# Mutating a minibinder against a DNA primase/polymerase

The target was a bifunctional DNA primase/polymerase, represented by a sequence that may cover only its N-terminal domain. The binder was an 89-residue miniprotein.

Target sequence: MDTQVALNSAITDWLARAHPMPEHARAEWAVQGVALLPLGRQFAAVRIPGPLVHAALGSADEDVVAELLSLRLRGPVIHDHRSTGPTYYALIQWHAGLIWDRGETAPCLQGDTYLGVPHIDRREPPGTYWVTPPRYEGDLCRPQAVRDLIDAGCQQFSQADAPLPGPTRGGNRSRSLAGGAGSEEVTR

Starting binder: NEDDEDDEDEEYFDDESALDYLNAFKSKFKKGSVSINLKNFTKSQVKSLKKLLTKVKRLSEEEGDSPSFQKEIKELLEKVKERLKKFNQ

The predicted pose of the binder on its target:
Amino acid sequence: MDTQVALNSAITDWLARAHPMPEHARAEWAVQGVALLPLGRQFAAVRIPGPLVHAALGSADEDVVAELLSLRLRGPVIHDHRSTGPTYYALIQWHAGLIWDRGETAPCLQGDTYLGVPHIDRREPPGTYWVTPPRYEGDLCRPQAVRDLIDAGCQQFSQADAPLPGPTRGGNRSRSLAGGAGSEEVTR
Amino acid sequence: NEDDEDDEDEEYFDDESALDYLNAFKSKFKKGSVSINLKNFTKSQVKSLKKLLTKVKRLSEEEGDSPSFQKEIKELLEKVKERLKKFNQ
Repeated sequence: MDTQVALNSAITDWLARAHPMPEHARAEWAVQGVALLPLGRQFAAVRIPGPLVHAALGSADEDVVAELLSLRLRGPVIHDHRSTGPTYYALIQWHAGLIWDRGETAPCLQGDTYLGVPHIDRREPPGTYWVTPPRYEGDLCRPQAVRDLIDAGCQQFSQADAPLPGPTRGGNRSRSLAGGAGSEEVTR
Repeated sequence: NEDDEDDEDEEYFDDESALDYLNAFKSKFKKGSVSINLKNFTKSQVKSLKKLLTKVKRLSEEEGDSPSFQKEIKELLEKVKERLKKFNQ
């Protein structure tokens, strides 16, 4: 018996226990590669806009993102492509909603929400896949690490929205897009 | 005997996570009291919250946090224990 196969089976069984009928989740994985699992019982998920993640990491390259998220979050992350663009779901403890305070930017999804969770072997585009799969049964991201990632992305957006980073950006102000957003921010 | 509680780690719960919760509760306490709505949680979830809060309480005592904060954590833990008793009724 391959040790990795046994480990993936244990992880899959743990994921399926989020569903009130675990065999239904297994059937969905077998048929369509993605199972709809209710959040808030076994785990919750923080929904993070892709641009925010990419800003925090300084890259949108698939392999770089996977490596850096693995290092930063040390837990499972799902990618999905929504109509609004790429979206990342960091899985955290279900009780982390009690302390979650970044909901305006990146909501913590819980008890009344289902999440499409890919089959454990689904590791690459397109669609719904594991950016960083669970490493063992019960593996979850630390809520503080997820907060830190979100804050880093927000900091990058704040720097990008500034009239210009550093002293040499007077040119943007002088473009006479004075009616534009850039000129407005400089005069504040 | 509080020391025996130090060895009760959950598969999906560790000391680093408990410290994160302690720090977050400290932040929320400075802004006001901390409250939890237990009505929608299952019995298993409330048991897990009890384990989490017991560990948070131990860490708070070890760090020497203020008596008022330690009292707040103890009160949350008692609410969780009371909720568990109601599942047996």

The site comprised the target's helical residues Trp94, His95, Ala96, Leu98, Ile99, Pro143, Gln144 and Arg147, with loop residues Gly40, Arg41, Gln93, Trp100, Asp101 and Arg142. All structures and changes in binding described here were computed, and none was checked by experiment. Each variant was made from, and compared with, the best design so far, called the working design.

## Variant 1: Q45V

Q45V ranked far worse than the starting design. In the binder's third helix, Gln45 had hydrogen-bonded to the backbone of target Gly40 and rested against Trp94. Valine is shorter and has no side-chain hydrogen-bonding group, which may explain why no reliable complex emerged.

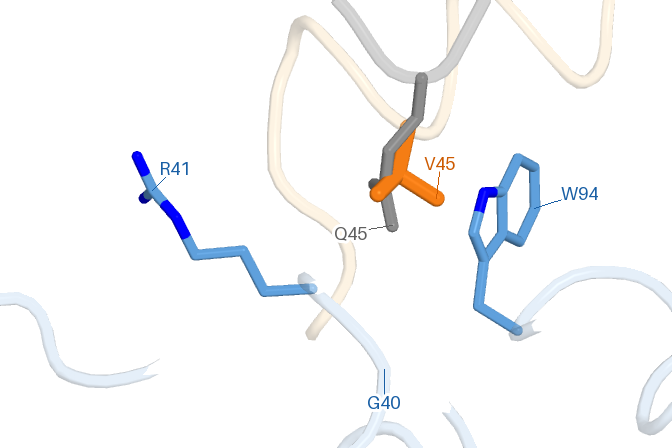
Q45V near target Gly40, Arg41 and Trp94, with the old side chain gray, the new one orange and target residues blue. In every panel, a dashed line is a polar contact in that particular model; the text follows the consensus of the predictions, so the two can differ.

## Variant 2: L49K

L49K scored far below the working design. Leu49, a helical turn beyond Gln45, had also lain against target Trp94. The lysine variant could not be placed with confidence, suggesting that a charge was unwelcome in this hydrophobic contact.

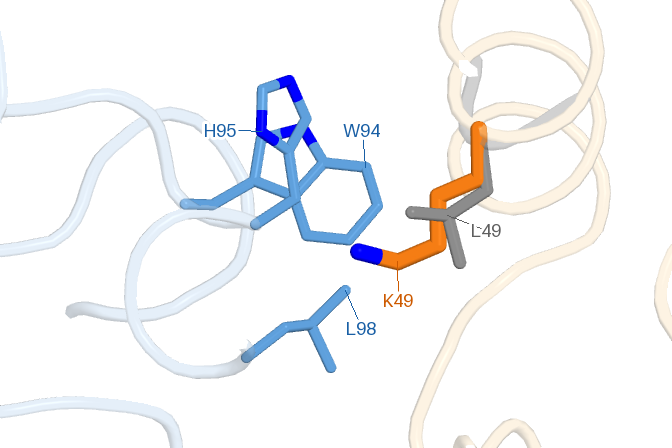
L49K, overlaid on the earlier pose, with target Trp94, His95 and Leu98.

## Variant 3: S35K

S35K ranked about the same. Neither serine nor lysine at this binder loop position touched the target consistently, so the added charge had no evident partner.

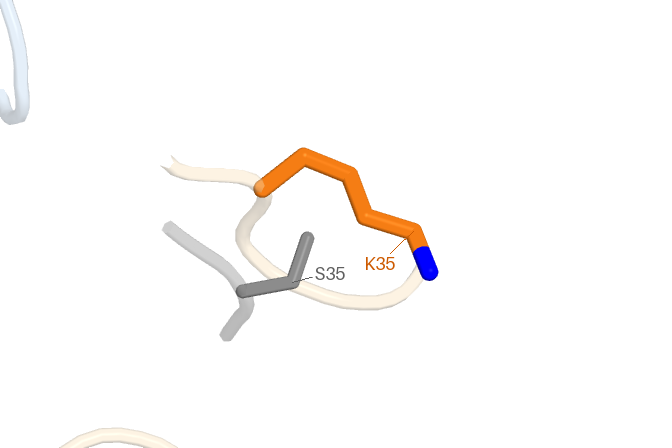
S35K, with no target residue close enough to draw.

## Variant 4: F25L/T42L/Q45K

F25L/T42L/Q45K was expected to be a much weaker binder, and its pose was uncertain. Phe25 in the second helix had made no stable target contact, while loop residue Thr42 had only grazed target Arg41. Replacing Gln45, the Gly40 partner, was a plausible cause, but the mutations could not be separated.

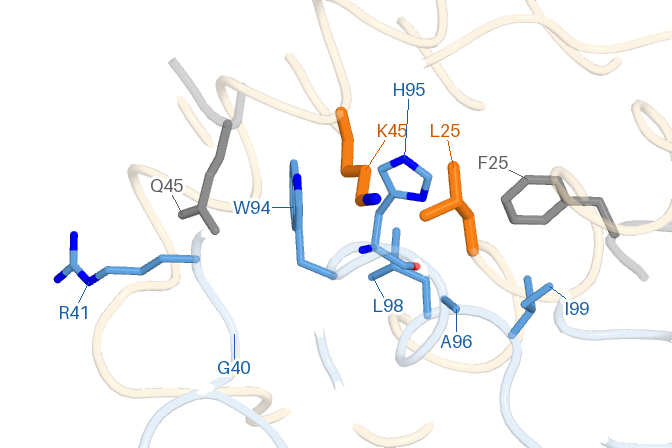
Q45K and F25L, overlaid on the earlier pose, near target Gly40, Arg41, Trp94 and Ile99.

## Variant 5: D20N/I36T/L49S

D20N/I36T/L49S ranked far worse. Binder Asp20 had formed a salt bridge with target Arg142, and Ile36 and Leu49 had covered Leu98 and Trp94, respectively. The variant lacked that charge and both hydrophobic side chains, and any of these losses might have left it without a dependable pose.

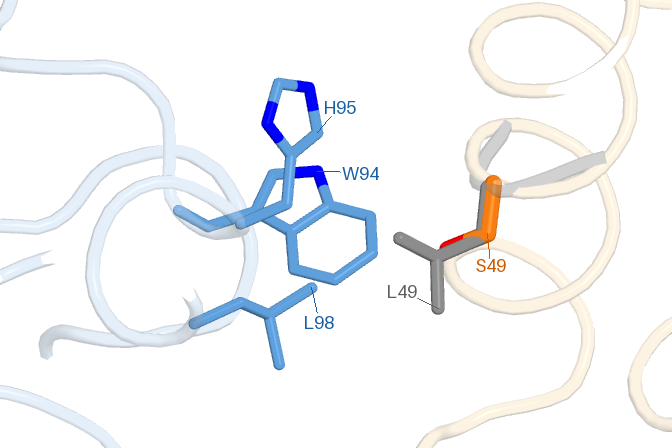
L49S, overlaid on the earlier pose, with target Trp94, His95 and Leu98.

## Variant 6: Y21L

With Y21L, the design scored far below the working design. From the second helix, Tyr21 had packed against target His95, Ala96 and Ile99 and hydrogen-bonded to His95 and the Ala96 backbone. Leucine gave no credible pose, perhaps because it could not cover the same surface as a flat ring.

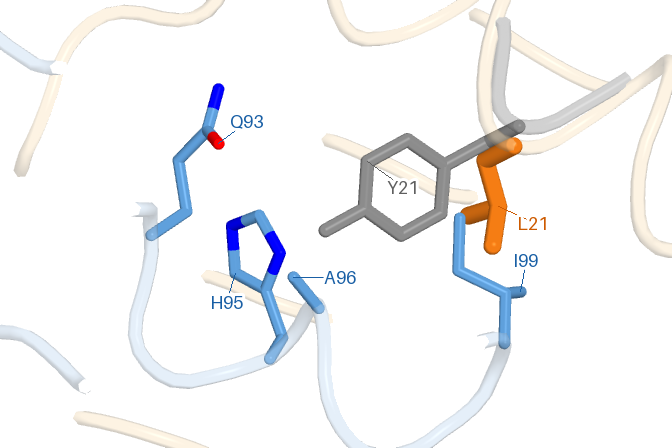
Y21L, overlaid on the earlier pose, with target Gln93, His95, Ala96 and Ile99.

## Variant 7: K28R

K28R scored level with the working design. Lys28 in the second helix had leaned on target Ile99, whereas arginine only brushed Leu98 and Ile99. Binder Phe41 picked up a contact with Leu98, possibly offsetting the difference.

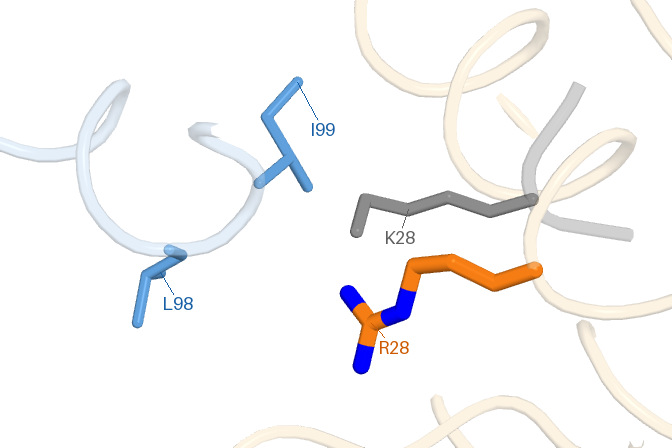
K28R beside target Leu98 and Ile99.

## Variant 8: Y12W/K28S/T42V

Y12W/K28S/T42V ranked far worse, with no well-defined complex. The variant enlarged the loop residue lying on target Gly138, shortened the side chain on Ile99 and removed a hydroxyl near Arg41. This result alone could not assign the loss to any one mutation.

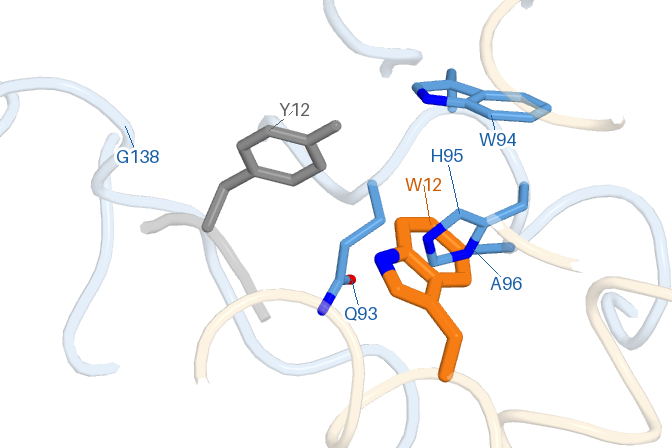
Y12W, overlaid on the earlier pose, with target Gly138 and Gln93 through Ala96.

## Variant 9: D20E/I36V/L52D

A much weaker binder was predicted for D20E/I36V/L52D, whose placement was unresolved. Glu20 kept the charge that had paired with target Arg142, and Val36 trimmed the side chain that had met Leu98. Leu52 had only skimmed His95, but aspartate there may have disturbed the binder's third helix.

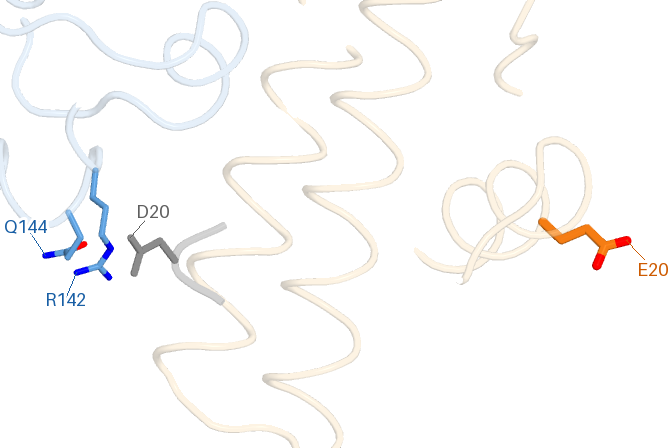
D20E, overlaid on the earlier pose, with target Arg142 and Gln144.

## Variant 10: Q45R

Q45R ranked worse and yielded no trustworthy pose. Arginine can donate hydrogen bonds, but its length and charge may have fitted poorly where glutamine had met target Gly40 and Trp94, close to the positive Arg41.

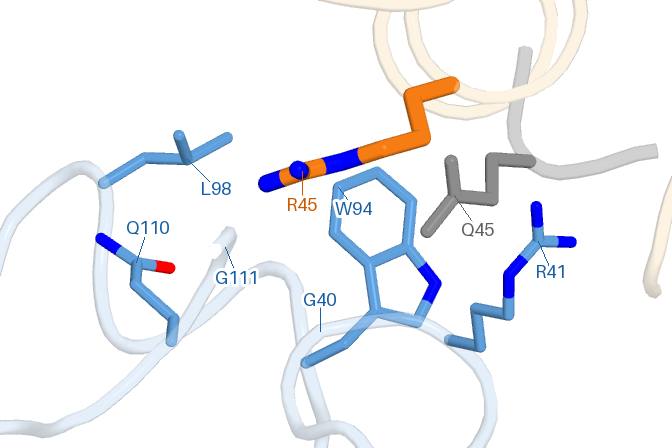
Q45R among target Gly40, Arg41, Trp94, Leu98, Gln110 and Gly111.

## Variant 11: Y21K/I36H/L49I

Y21K/I36H/L49I scored far below the working design. It put a charge in place of the ring on target His95 and Ile99, a polar group where Ile36 had met Leu98, and different branching beside Trp94. No convincing pose remained, possibly because of the combined loss of packing.

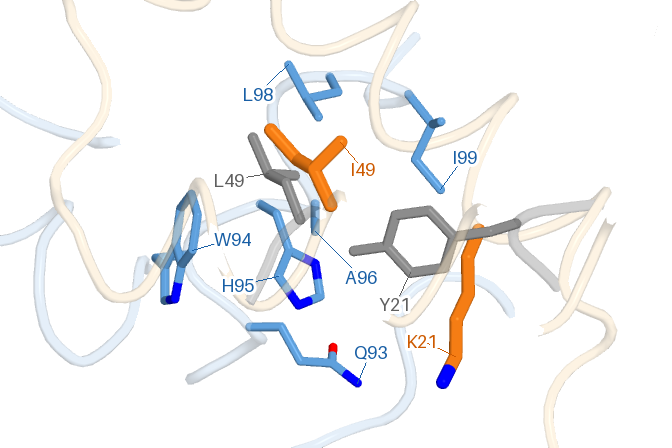
Y21K and L49I, overlaid on the earlier pose, near target Trp94, His95, Leu98 and Ile99.

## Variant 12: Y12R

Y12R left the ranking essentially unchanged. Binder Tyr12 had rested on target Gly138, and arginine found no lasting partner, so that loop contact appeared dispensable.

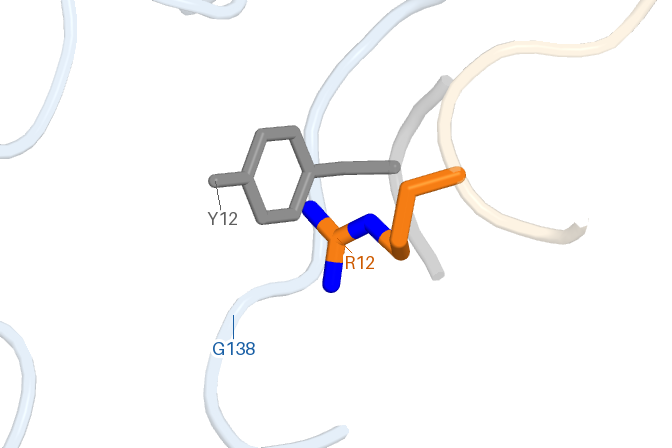
Y12R near target Gly138, with the old binder overlaid on the new pose.

## Variant 13: F41Y/L49M/L52R

F41Y/L49M/L52R was expected to be a weaker binder. Phe41 and Leu49 had both pressed on target Trp94, with Leu52 lightly touching His95. The added hydroxyl, flexible methionine or new charge could each have unsettled this patch, and the pose was too uncertain to tell which.

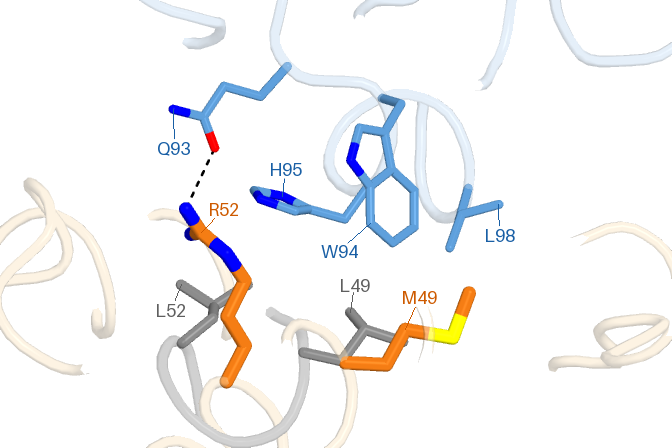
L49M and L52R near target Gln93, Trp94, His95 and Leu98.

## Variant 14: Y21F

Y21F ranked far better and became the working design. Phenylalanine kept the packing on target His95 and Ile99 while giving up tyrosine's hydrogen bonds and the Ala96 contact. Elsewhere, binder Asp20 lost its Arg142 salt bridge and met Pro143, and Ser27 and Lys28 reached target Asp101.

Alongside Y21L, this suggested that the ring mattered more than the hydroxyl. Burying a hydroxyl costs its interactions with water, and removing it may also have let the helix settle differently.

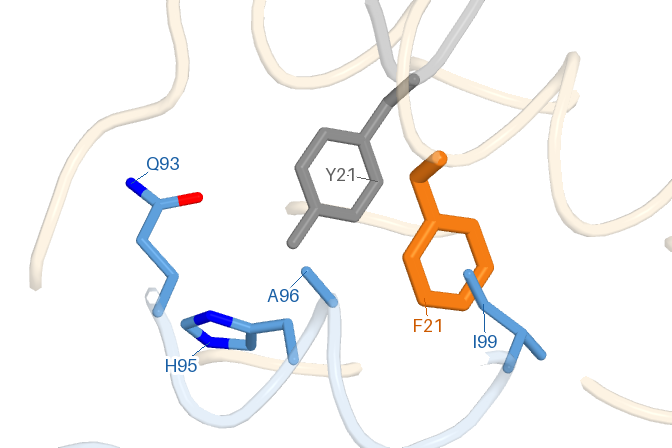
Y21F with target Gln93, His95, Ala96 and Ile99.

## Variant 15: S17F/K28Q/L49F

S17F/K28Q/L49F scored above the Y21F design and was carried forward, retaining Phe21. Ser17 in the second helix had scarcely reached target Gln93, whereas Phe17 spread across Gln93, His95, Ala96 and Pro143. Gln28 kept lysine's contacts with Ile99 and Asp101 and added a hydrogen bond to the Ile99 backbone. Phe49 lay on Leu98, as Leu49 had in the Y21F design.

Binder Asp20 and Ser27 lost their respective contacts with Pro143 and Asp101. The broader packing and new hydrogen bond probably outweighed this, although no mutation could be credited individually.

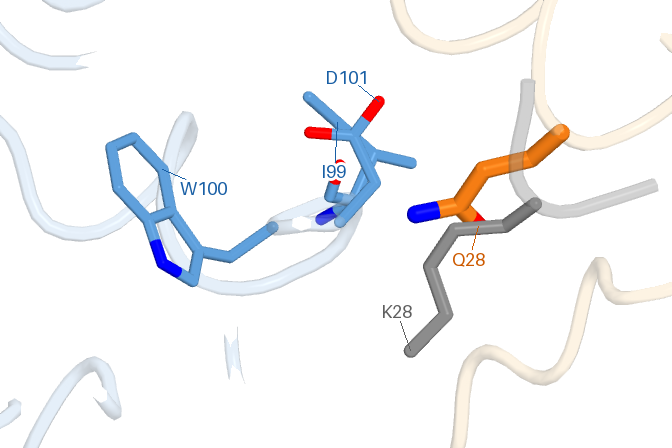
K28Q with target Ile99, Trp100 and Asp101.

## Variant 16: S35K/Q45N/E72F

S35K/Q45N/E72F ranked about even with the working design and was not kept. Asn45 preserved the Gly40 hydrogen bond and Trp94 packing, but lacked the bond Gln45 now made to target Arg41. Binder Gln28 also lost its bond to Ile99. Lys35 dropped serine's faint contact with Leu98, and position 72 in the fourth helix stayed off the interface. A shorter amide thus seemed tolerable at 45, at least in this combination.

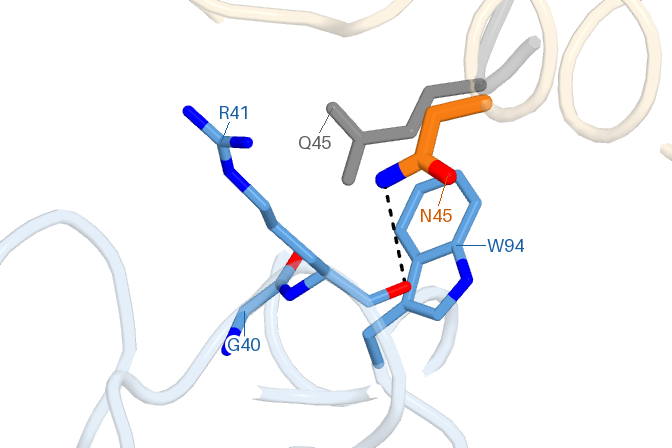
Q45N with target Gly40, Arg41 and Trp94.

## Variant 17: S35K

S35K alone scored much the same as the working design and was left out. Both side chains just grazed target Leu98, consistent with a peripheral position.

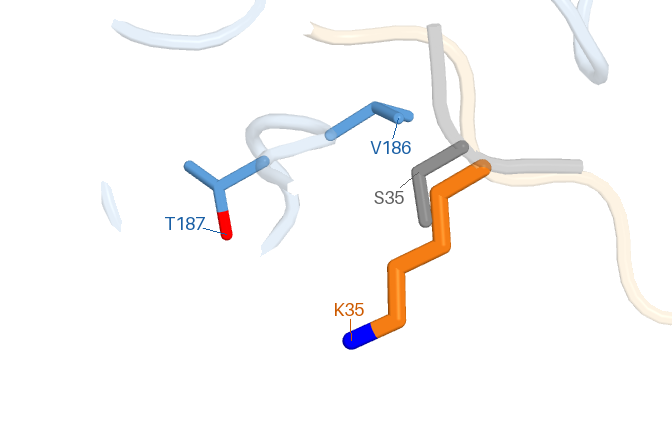
S35K with target Val186 and Thr187.

## Variant 18: T42V

T42V was expected to be a far weaker binder and had no reliable pose. In the working design, Thr42 packed against target Arg41. Valine is nearly the same size, pointing to the lost hydroxyl, which may have capped the start of the binder's third helix. The target contacts alone did not explain so large a drop.

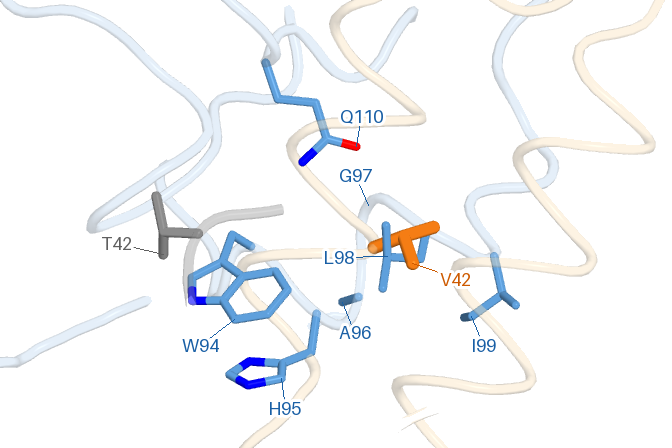
T42V, overlaid on the earlier pose, with target Trp94 through Ile99 and Gln110.

## The final design

The best design overall was variant 15, carrying S17F/Y21F/K28Q/L49F. It ranked far better than the start, and its interface was modelled with confidence.

Final binder: NEDDEDDEDEEYFDDEFALDFLNAFKSQFKKGSVSINLKNFTKSQVKSFKKLLTKVKRLSEEEGDSPSFQKEIKELLEKVKERLKKFNQ

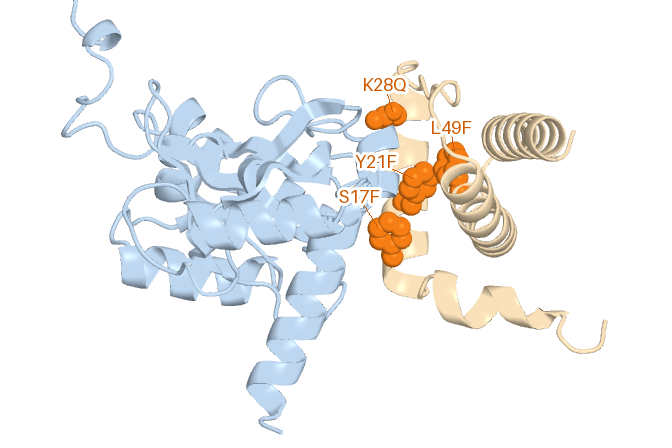
The final complex, with the target pale blue, the binder pale orange and the side chains that differ from the start as orange spheres.

## What the target wanted from a binder

The predictions favored hydrophobic coverage of target Trp94, His95, Leu98 and Ile99. The clearest preference was for phenylalanine at binder position 21, on His95 and Ile99. Binder Ala24, Phe25 and Ile36 also covered Ile99, Phe41 lay on Trp94 and Leu98, and Phe13 and Leu52 met His95. Phe17, Gln28 and Phe49 were favored as a set.

Around this patch, the models favored an amide at binder position 45 to reach target Gly40, and threonine at 42 beside Arg41. Binder Glu16 paired with Arg142, Ser48 hydrogen-bonded to His95 and the Asn40 backbone bonded to Arg41, though none was mutated. Positions 12 and 35 tolerated a positive charge.

The predictions argued against leucine at 21, valine at 42, valine or arginine at 45, and lysine at 49. They also cautioned against judging by hydrogen bonds alone, since Y21F gave up tyrosine's and ranked far better.